Nanobody substitutions at the surface of RuvC

The target was bacterial RuvC, the crossover junction endodeoxyribonuclease that resolves Holliday junctions.

Target sequence: MRILGVDPGSRMCGYGVIEVGAQGPGACAYVECGVLSATRGAPMEQRLGEIACWLTDVVTELRPLVVAVEDVFTHQNVRSALALAQARGTVLAVAGMAGLPVYSYAPAVVKKTVTGRGRAPKEQVALMVQALVGLRRVPEADAADALAVAITHAQRGPTIALGSEVTR

Starting nanobody: EVQLVESGGGLVQPGGSLTLSCAASGSTSRIRLMAWYRQAPGKKRELVAGIFPVGRVTYMDSVKGRFTISRDNAKNSVYLQMNSLRAEDTAVYYCAATSKYSSDDFDYWGQGTLVTVSS

Structure prediction before any mutation:
């Protein structure tokens, strides 16, 4: 099963793709990761449109079966939370148009799954992701966060029986 | 290991037209976004138009309706049709391409072609 993890953003959007099933639900093989970036300074609708185009290209090229995303989390700044929700909505729309199921995970759940701690620093998340998927270099923070979401789904998501699909 | 070569620049009167061409060679299979940038003397380089692999285009506001970007994937080429040219369009025009999923971080640049709009 190929999982696309997404770390939404209207300017920078992380993506990470892993394969699960050849090595069991707890093991994952790295496929690809990176950052989708929109034009700096462009208005919100242009930035989201560009992210949607890039994410559509990722889905078309890598052909994931599921999308895993981080939930919107309001802690300090309403404006930032709204921008993140708009970016997350863009990811949902792309996935929906592609007929892909989407699973959402709280940020603390993602960090706890990868590092054992719900409030781990970004650098620790990136290092643990590097180790878990066997990367030679530490991935960029946004890409590492997206891989972390994909790994979270691999460990906490629905178990898929051999020869059948189970969706939430 | 992508090389970009621009052509089609020159001197043109206000209200005139020019077509810029850019041919890509080398390892072109991973080219994603292609774009035209321009830089006038003493000004920052600015994005004029971009074209995504799927054909979606973007333009800076001041050129909308006057300029048209197009792409020939078989020839690995990008074009900029410039109509209704104005003095403020005078600049060196650069072809740019990226192998990244980025709308403004370009890996490859041409040497540029000069467009002068003057009576």
């Amino acid at each position: 099963m190929r999982i696309l993890g997404v770390d939404p953003g209207s300017r920078m959007c992380g993506y990470g793709v892993i394969e699960v099933g050849a090595q069991g639900p707890g093991a994952c093989a790295y496929v690809e990761c990176g950052v989708l970036s929109a034009t700096r300074g462009a208005p919100m609708e242009q930035r989201l449109g560009e992210i949607a185009c890039w994410l559509t290209d990722v889905v078309t090229e890598l052909r994931p079966l599921v999308v895993a995303v981080e939930d919107v989390f309001t802690h300090q700044n309403v404006r930032s939370a709204l921008a993140l929700a708009q970016a997350r909505g863009t990811v949902l729309a792309v996935a929906g148009m592609a007929g892909l199921p989407v699973y959402s995970y709280a940020p603390a759940v993602v960090k706890k799954t990868v590092t054992g701690r719900g409030r781990a620093p970004k650098e620790q998340v990136a290092l643990m992701v590097q180790a878990l998927v066997g990367l030679r270099r530490v991935p960029e923070a946004d890409a590492a966060d997206a891989l972390a979401v994909a790994i979270t789904h691999a460990q906490r998501g629905p178990t898929i029986a051999l020869g059948s699909e189970v969706t939430r | 290991e992508v090389q970009l070569v621009e052509s089609g620049g020159g001197l043109v009167q206000p209200g005139g037209s020019l077509t810029l061409s850019c041919a890509a060679s080398g390892s072109t299979s991973r080219i994603r976004l292609m774009a035209w940038y321009r830089q006038a003397p003493g000004k920052k380089r600015e994005l004029v138009a971009g074209i995504f692999p799927v054909g979606r285009v973007t333009y800076m506001d001041s050129v909308k309706g006057r300029f048209t970007i197009s792409r020939d994937n078989a020839k690995n080429s990008v074009y900029l049709q410039m109509n209704s040219l104005r003095a403020e369009d005078t600049a060196v025009y650069y072809c740019a391409a990226t192998s990244k999923y980025s709308s403004d971080d370009f890996d490859y640049w041409g040497q540029g072609t000069l467009v002068t709009v003057s009576s």

The site comprised a helical face of RuvC from E45 to E61, neighbouring strand residues including Y15, L36 and S37, and the loop from A38 to R40. The binder's CDR1 and CDR2 began against the helix around target W54, while CDR3 reached along the strand and loop. Numbering is sequential along each chain and follows no antibody scheme. All structures and binding outcomes here were computed, not measured.

The first design changed the binder from L to I at position 33 and Y to F at position 101. L33 had rested on target W54, while Y101 lay against target Y15, L36, W54 and V58, paired backbones with S37 and hydrogen-bonded to E61. The design was inferior to the start by the score and was dropped. It could not be placed reliably on RuvC, so contacts offered no explanation, and neither substitution could be blamed alone.

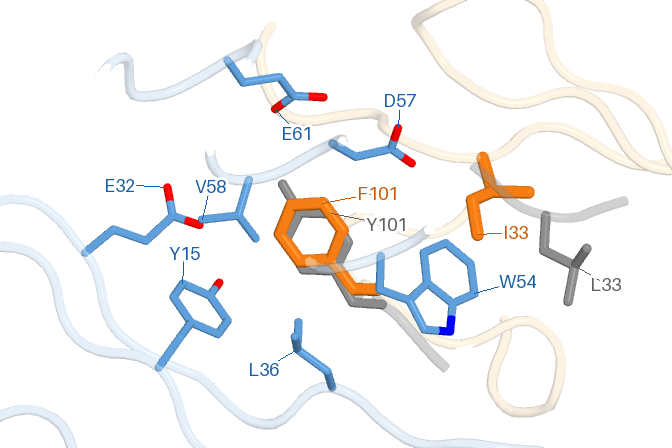
L to I at position 33 and Y to F at position 101, with old side chains gray, new ones orange and target residues, including Y15, W54 and E61, blue. The close-ups each come from a single predicted structure, whose polar contacts are dashed; the text goes by what most predictions agree on, which may be fewer bonds.

The next substitution was R to F at position 56, where the CDR2 arginine had touched target C53. By the score this was far superior to the start, and it became the incumbent, the base for further designs. The phenylalanine covered target G49, E50 and C53, and binder T58 came against target E50. Glycine leaves an opening on a helix surface, which a broad nonpolar group probably filled better than arginine.

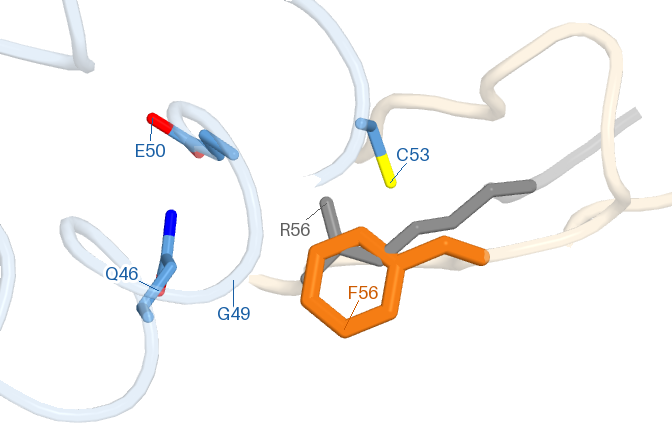
R to F at position 56, beside target Q46, G49, E50 and C53.

F to L at position 52 replaced a CDR2 ring that lay across target E50, C53 and W54. The result was inferior by the score, and the incumbent stood. Leucine only grazed target W54, suggesting that it could not cover the helix as the ring had.

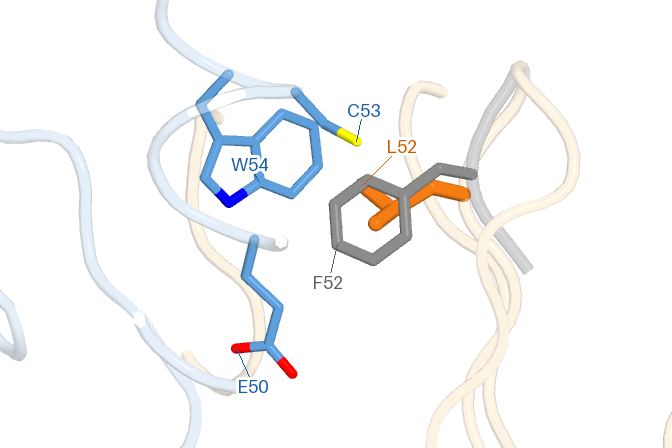
F to L at position 52, beside target E50, C53 and W54.

Another CDR2 design combined P to R at position 53 with V to L at position 54. In the incumbent, the proline had just brushed target D57, and the valine target C53. The pair proved superior by the score and was carried forward. Binder R53 formed salt bridges with target D57 and E61, and binder L54 settled on target C53 and T56. Binder F56 also reached target Q46, although binder T58, S103 and D104 gave up contacts. Charge pairing and fuller packing were both plausible causes, and were not separated.

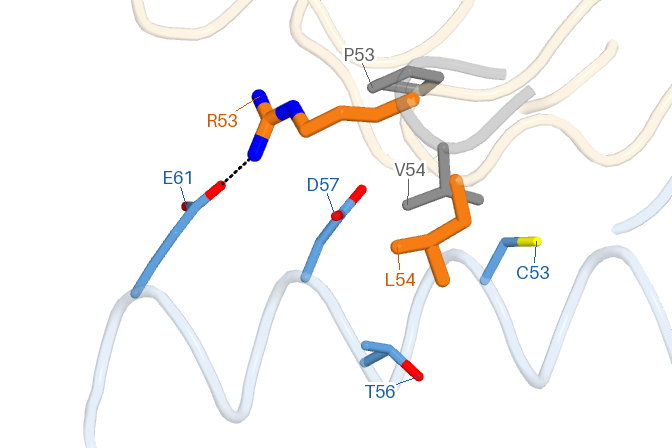
P to R at position 53 and V to L at position 54, with target C53, T56, D57 and E61.

T to K at position 58 altered a CDR2 residue that now leaned on target Q46. Superior by the score, this design became the incumbent. The lysine hydrogen-bonded to target T39, probably because its length brought the loop within reach. The backbone of binder V57 gained a hydrogen bond to target Q46, while binder S103 and D104 recovered their contacts with target W54 and T39, respectively.

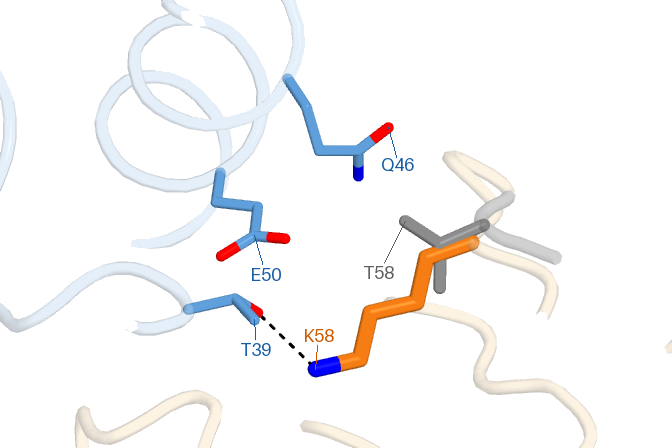
T to K at position 58, near target T39, Q46 and E50.

F to I at position 52 removed the ring that still spanned target E50, C53 and W54. The design was far inferior by the score and was set aside. Isoleucine kept only target W54, and binder V57 and D104 lost contacts too. A short side chain branched near the backbone seemed a poor match for this surface.

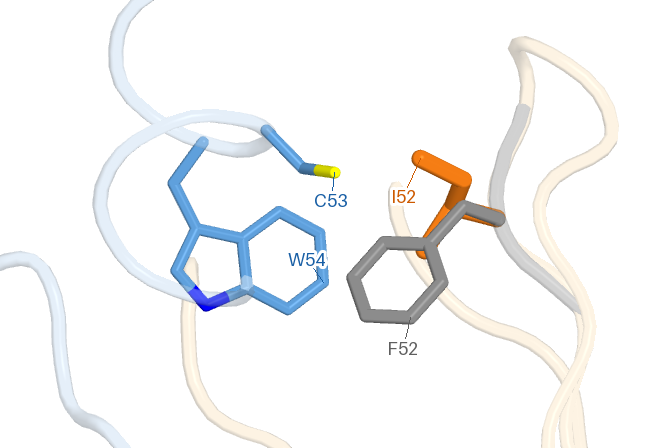
F to I at position 52, with the old binder overlaid on the new pose beside target C53 and W54.

F to G at position 52 took the side chain away from that same patch. Against the incumbent, it was far inferior by the score. Glycine made no lasting contact. Binder F56 shifted from target Q46 and G49 to W54, and binder V57 lost its backbone bond, suggesting that F52 also helped position its neighbours.

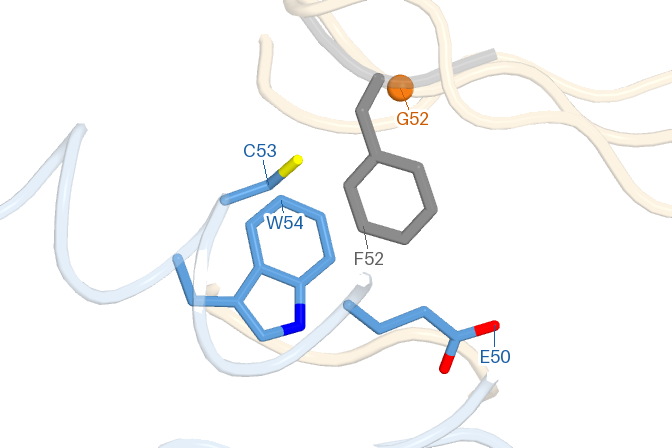
F to G at position 52, with target E50, C53 and W54.

F to M at position 56 exchanged the ring covering target Q46, G49, E50 and C53 for a flexible chain. The two designs were comparable by the score, and phenylalanine stayed. Methionine reached the same residues, though binder V57 lost its bond to target Q46. Nonpolar coverage apparently mattered more here than aromaticity.

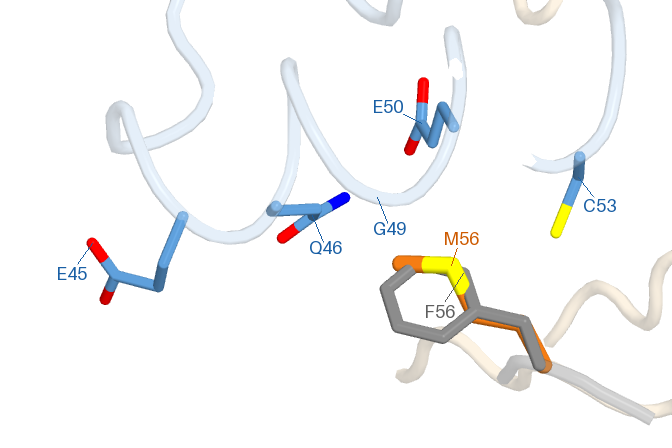
F to M at position 56, near target Q46, G49, E50 and C53.

In CDR3, S to N at position 103 replaced a serine that paired backbones with target S37, hydrogen-bonded to that backbone and to E50 and W54, and touched A38 and T39. This was inferior by the score and was not kept. Asparagine retained some of these contacts but lost the backbone pairing and target A38 and W54. Binder S102 and D104 also lost hydrogen bonds. The larger side chain probably unsettled a tight fit, outweighing a new salt bridge from binder K58 to target E50.

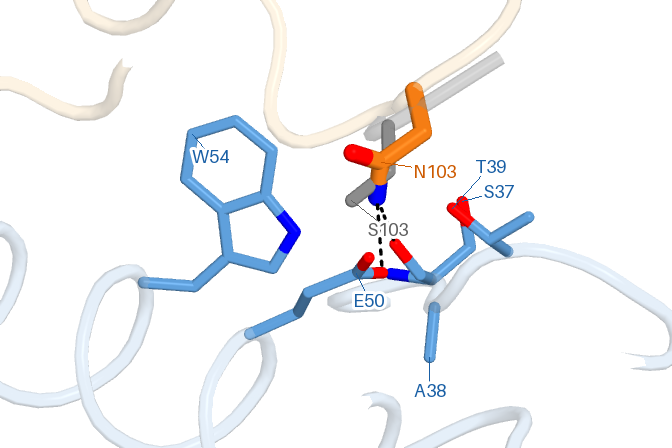
S to N at position 103, among target S37, A38, T39, E50 and W54.

F to I at position 56 came together with S to T at position 102. The phenylalanine had covered target Q46, G49, E50 and C53, and the serine had hydrogen-bonded to target S37. By the score the combination was far inferior, leaving the incumbent in place. Threonine preserved the bond, whereas isoleucine reached only target G49 and C53. Reduced helix coverage was a likely cause, though a cost from threonine could not be excluded.

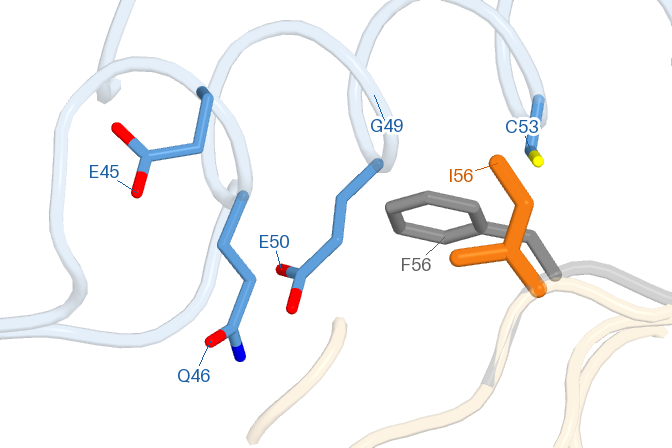
F to I at position 56, beside target Q46, G49, E50 and C53.

S to I at position 103 put a nonpolar group where serine had bonded to target S37, E50 and W54. The design came out inferior by the score, so serine remained. Isoleucine touched only target T39, and hydrogen bonds from binder K58 to target T39 and binder Y101 to target E61 disappeared. As with asparagine, extra bulk appeared unwelcome, and this side chain could not hydrogen-bond.

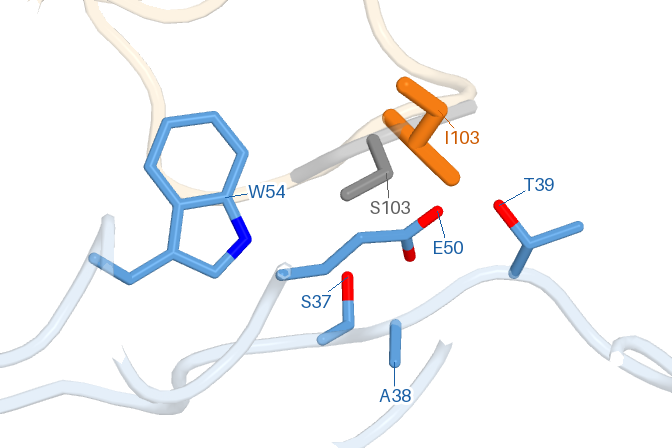
S to I at position 103, with target S37, A38, T39, E50 and W54.

K to S at position 58 shortened the residue bonded to target T39. It was inferior to the incumbent by the score and was discarded. Serine merely skimmed target Q46 and E50, and the binder V57 and D104 contacts that had arrived with lysine vanished. Like threonine, it was presumably too short to reach the loop.

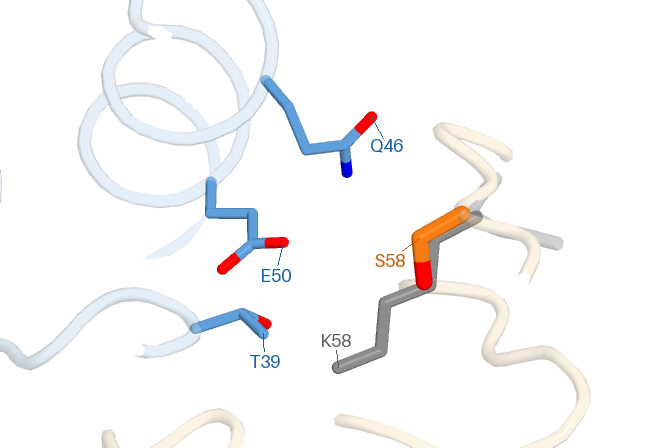
K to S at position 58, near target T39, Q46 and E50.

F to M at position 52 and Y to M at position 101 replaced the rings lying, respectively, on target E50, C53 and W54 and on target Y15, L36, W54 and V58. Together they were inferior by the score, and neither was retained. Binder M52 kept the same partners, while M101 lost target Y15 and the tyrosine's hydrogen bond to target E61. Those losses may have mattered, but the substitutions were not tested separately.

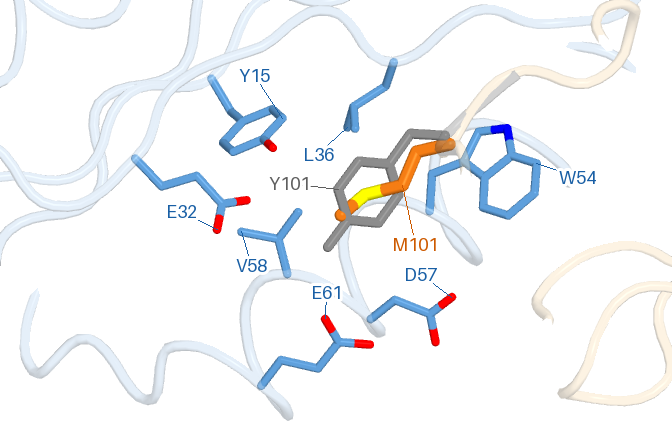
Y to M at position 101, among target Y15, L36, W54, V58 and E61.

Y to K at position 101 was paired with S to W at position 102. The tyrosine had bridged the target's strands and helix, and the serine had bonded to target S37. The outcome was inferior by the score, and the incumbent held. Lysine hardly met target W54, while tryptophan took over the tyrosine's pocket and backbone pairing. Binder S103 lost target S37 and A38, suggesting that refilling the pocket from the next position pulled CDR3 out of register.

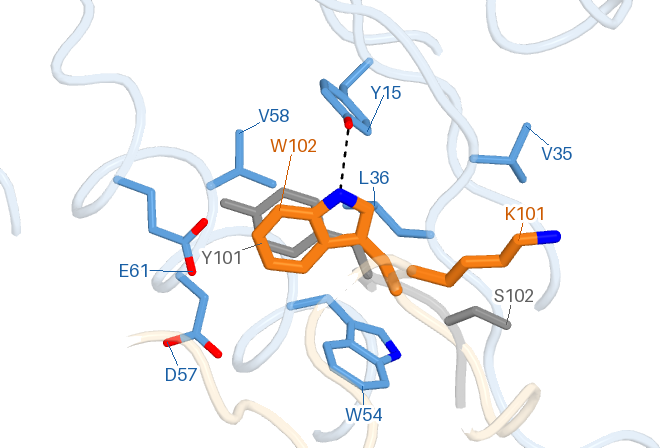
Y to K at position 101 and S to W at position 102, with the old binder overlaid on the new pose near target Y15, L36, W54 and V58.

F to L at position 52 was then tried in the current incumbent, whose ring rested on target E50, C53 and W54. It was again inferior by the score. This time leucine touched all those residues, although binder S103 lost its bond to target W54. The contacts did not fully explain the result, but a flat ring may simply have fitted more closely.

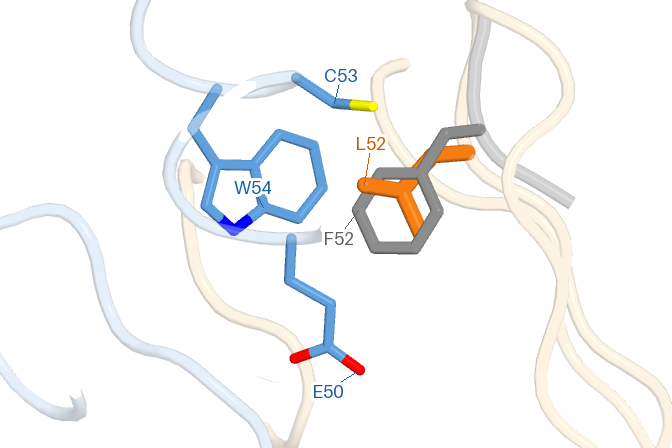
F to L at position 52, alongside target E50, C53 and W54.

The best design carried R53, L54, F56 and K58, all in the binder's CDR2. It was far superior to the start by the score, and its interface was predicted with confidence.

Final nanobody: EVQLVESGGGLVQPGGSLTLSCAASGSTSRIRLMAWYRQAPGKKRELVAGIFRLGFVKYMDSVKGRFTISRDNAKNSVYLQMNSLRAEDTAVYYCAATSKYSSDDFDYWGQGTLVTVSS

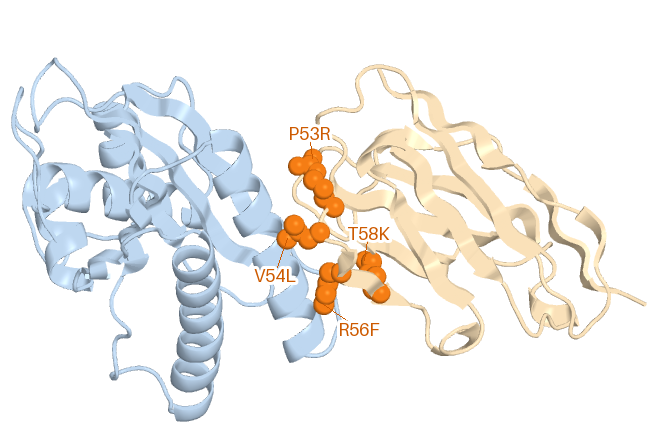
The whole final complex, with RuvC pale blue, the binder pale orange and side chains that differ from the start as orange spheres.

The predictions favored a binder that covered the target helix with CDR2 and paired with the adjacent strand through CDR3. In CDR2, that meant phenylalanine at 52, phenylalanine or methionine at 56, and a long hydrogen-bond donor, lysine, at 58. Arginine at 53, facing target D57 and E61, and leucine at 54 were favored as a pair. In CDR3, the preference was for a small serine at 103 and for tyrosine at 101 beside serine at 102, though those two were only varied in combinations. Binder R32, L33 and D104 also contacted the target, without being tested alone. The predictions disfavored branched aliphatic residues or glycine at 52, arginine at 56, short side chains at 58, added bulk at 103, and combinations that shifted CDR3 along target S37.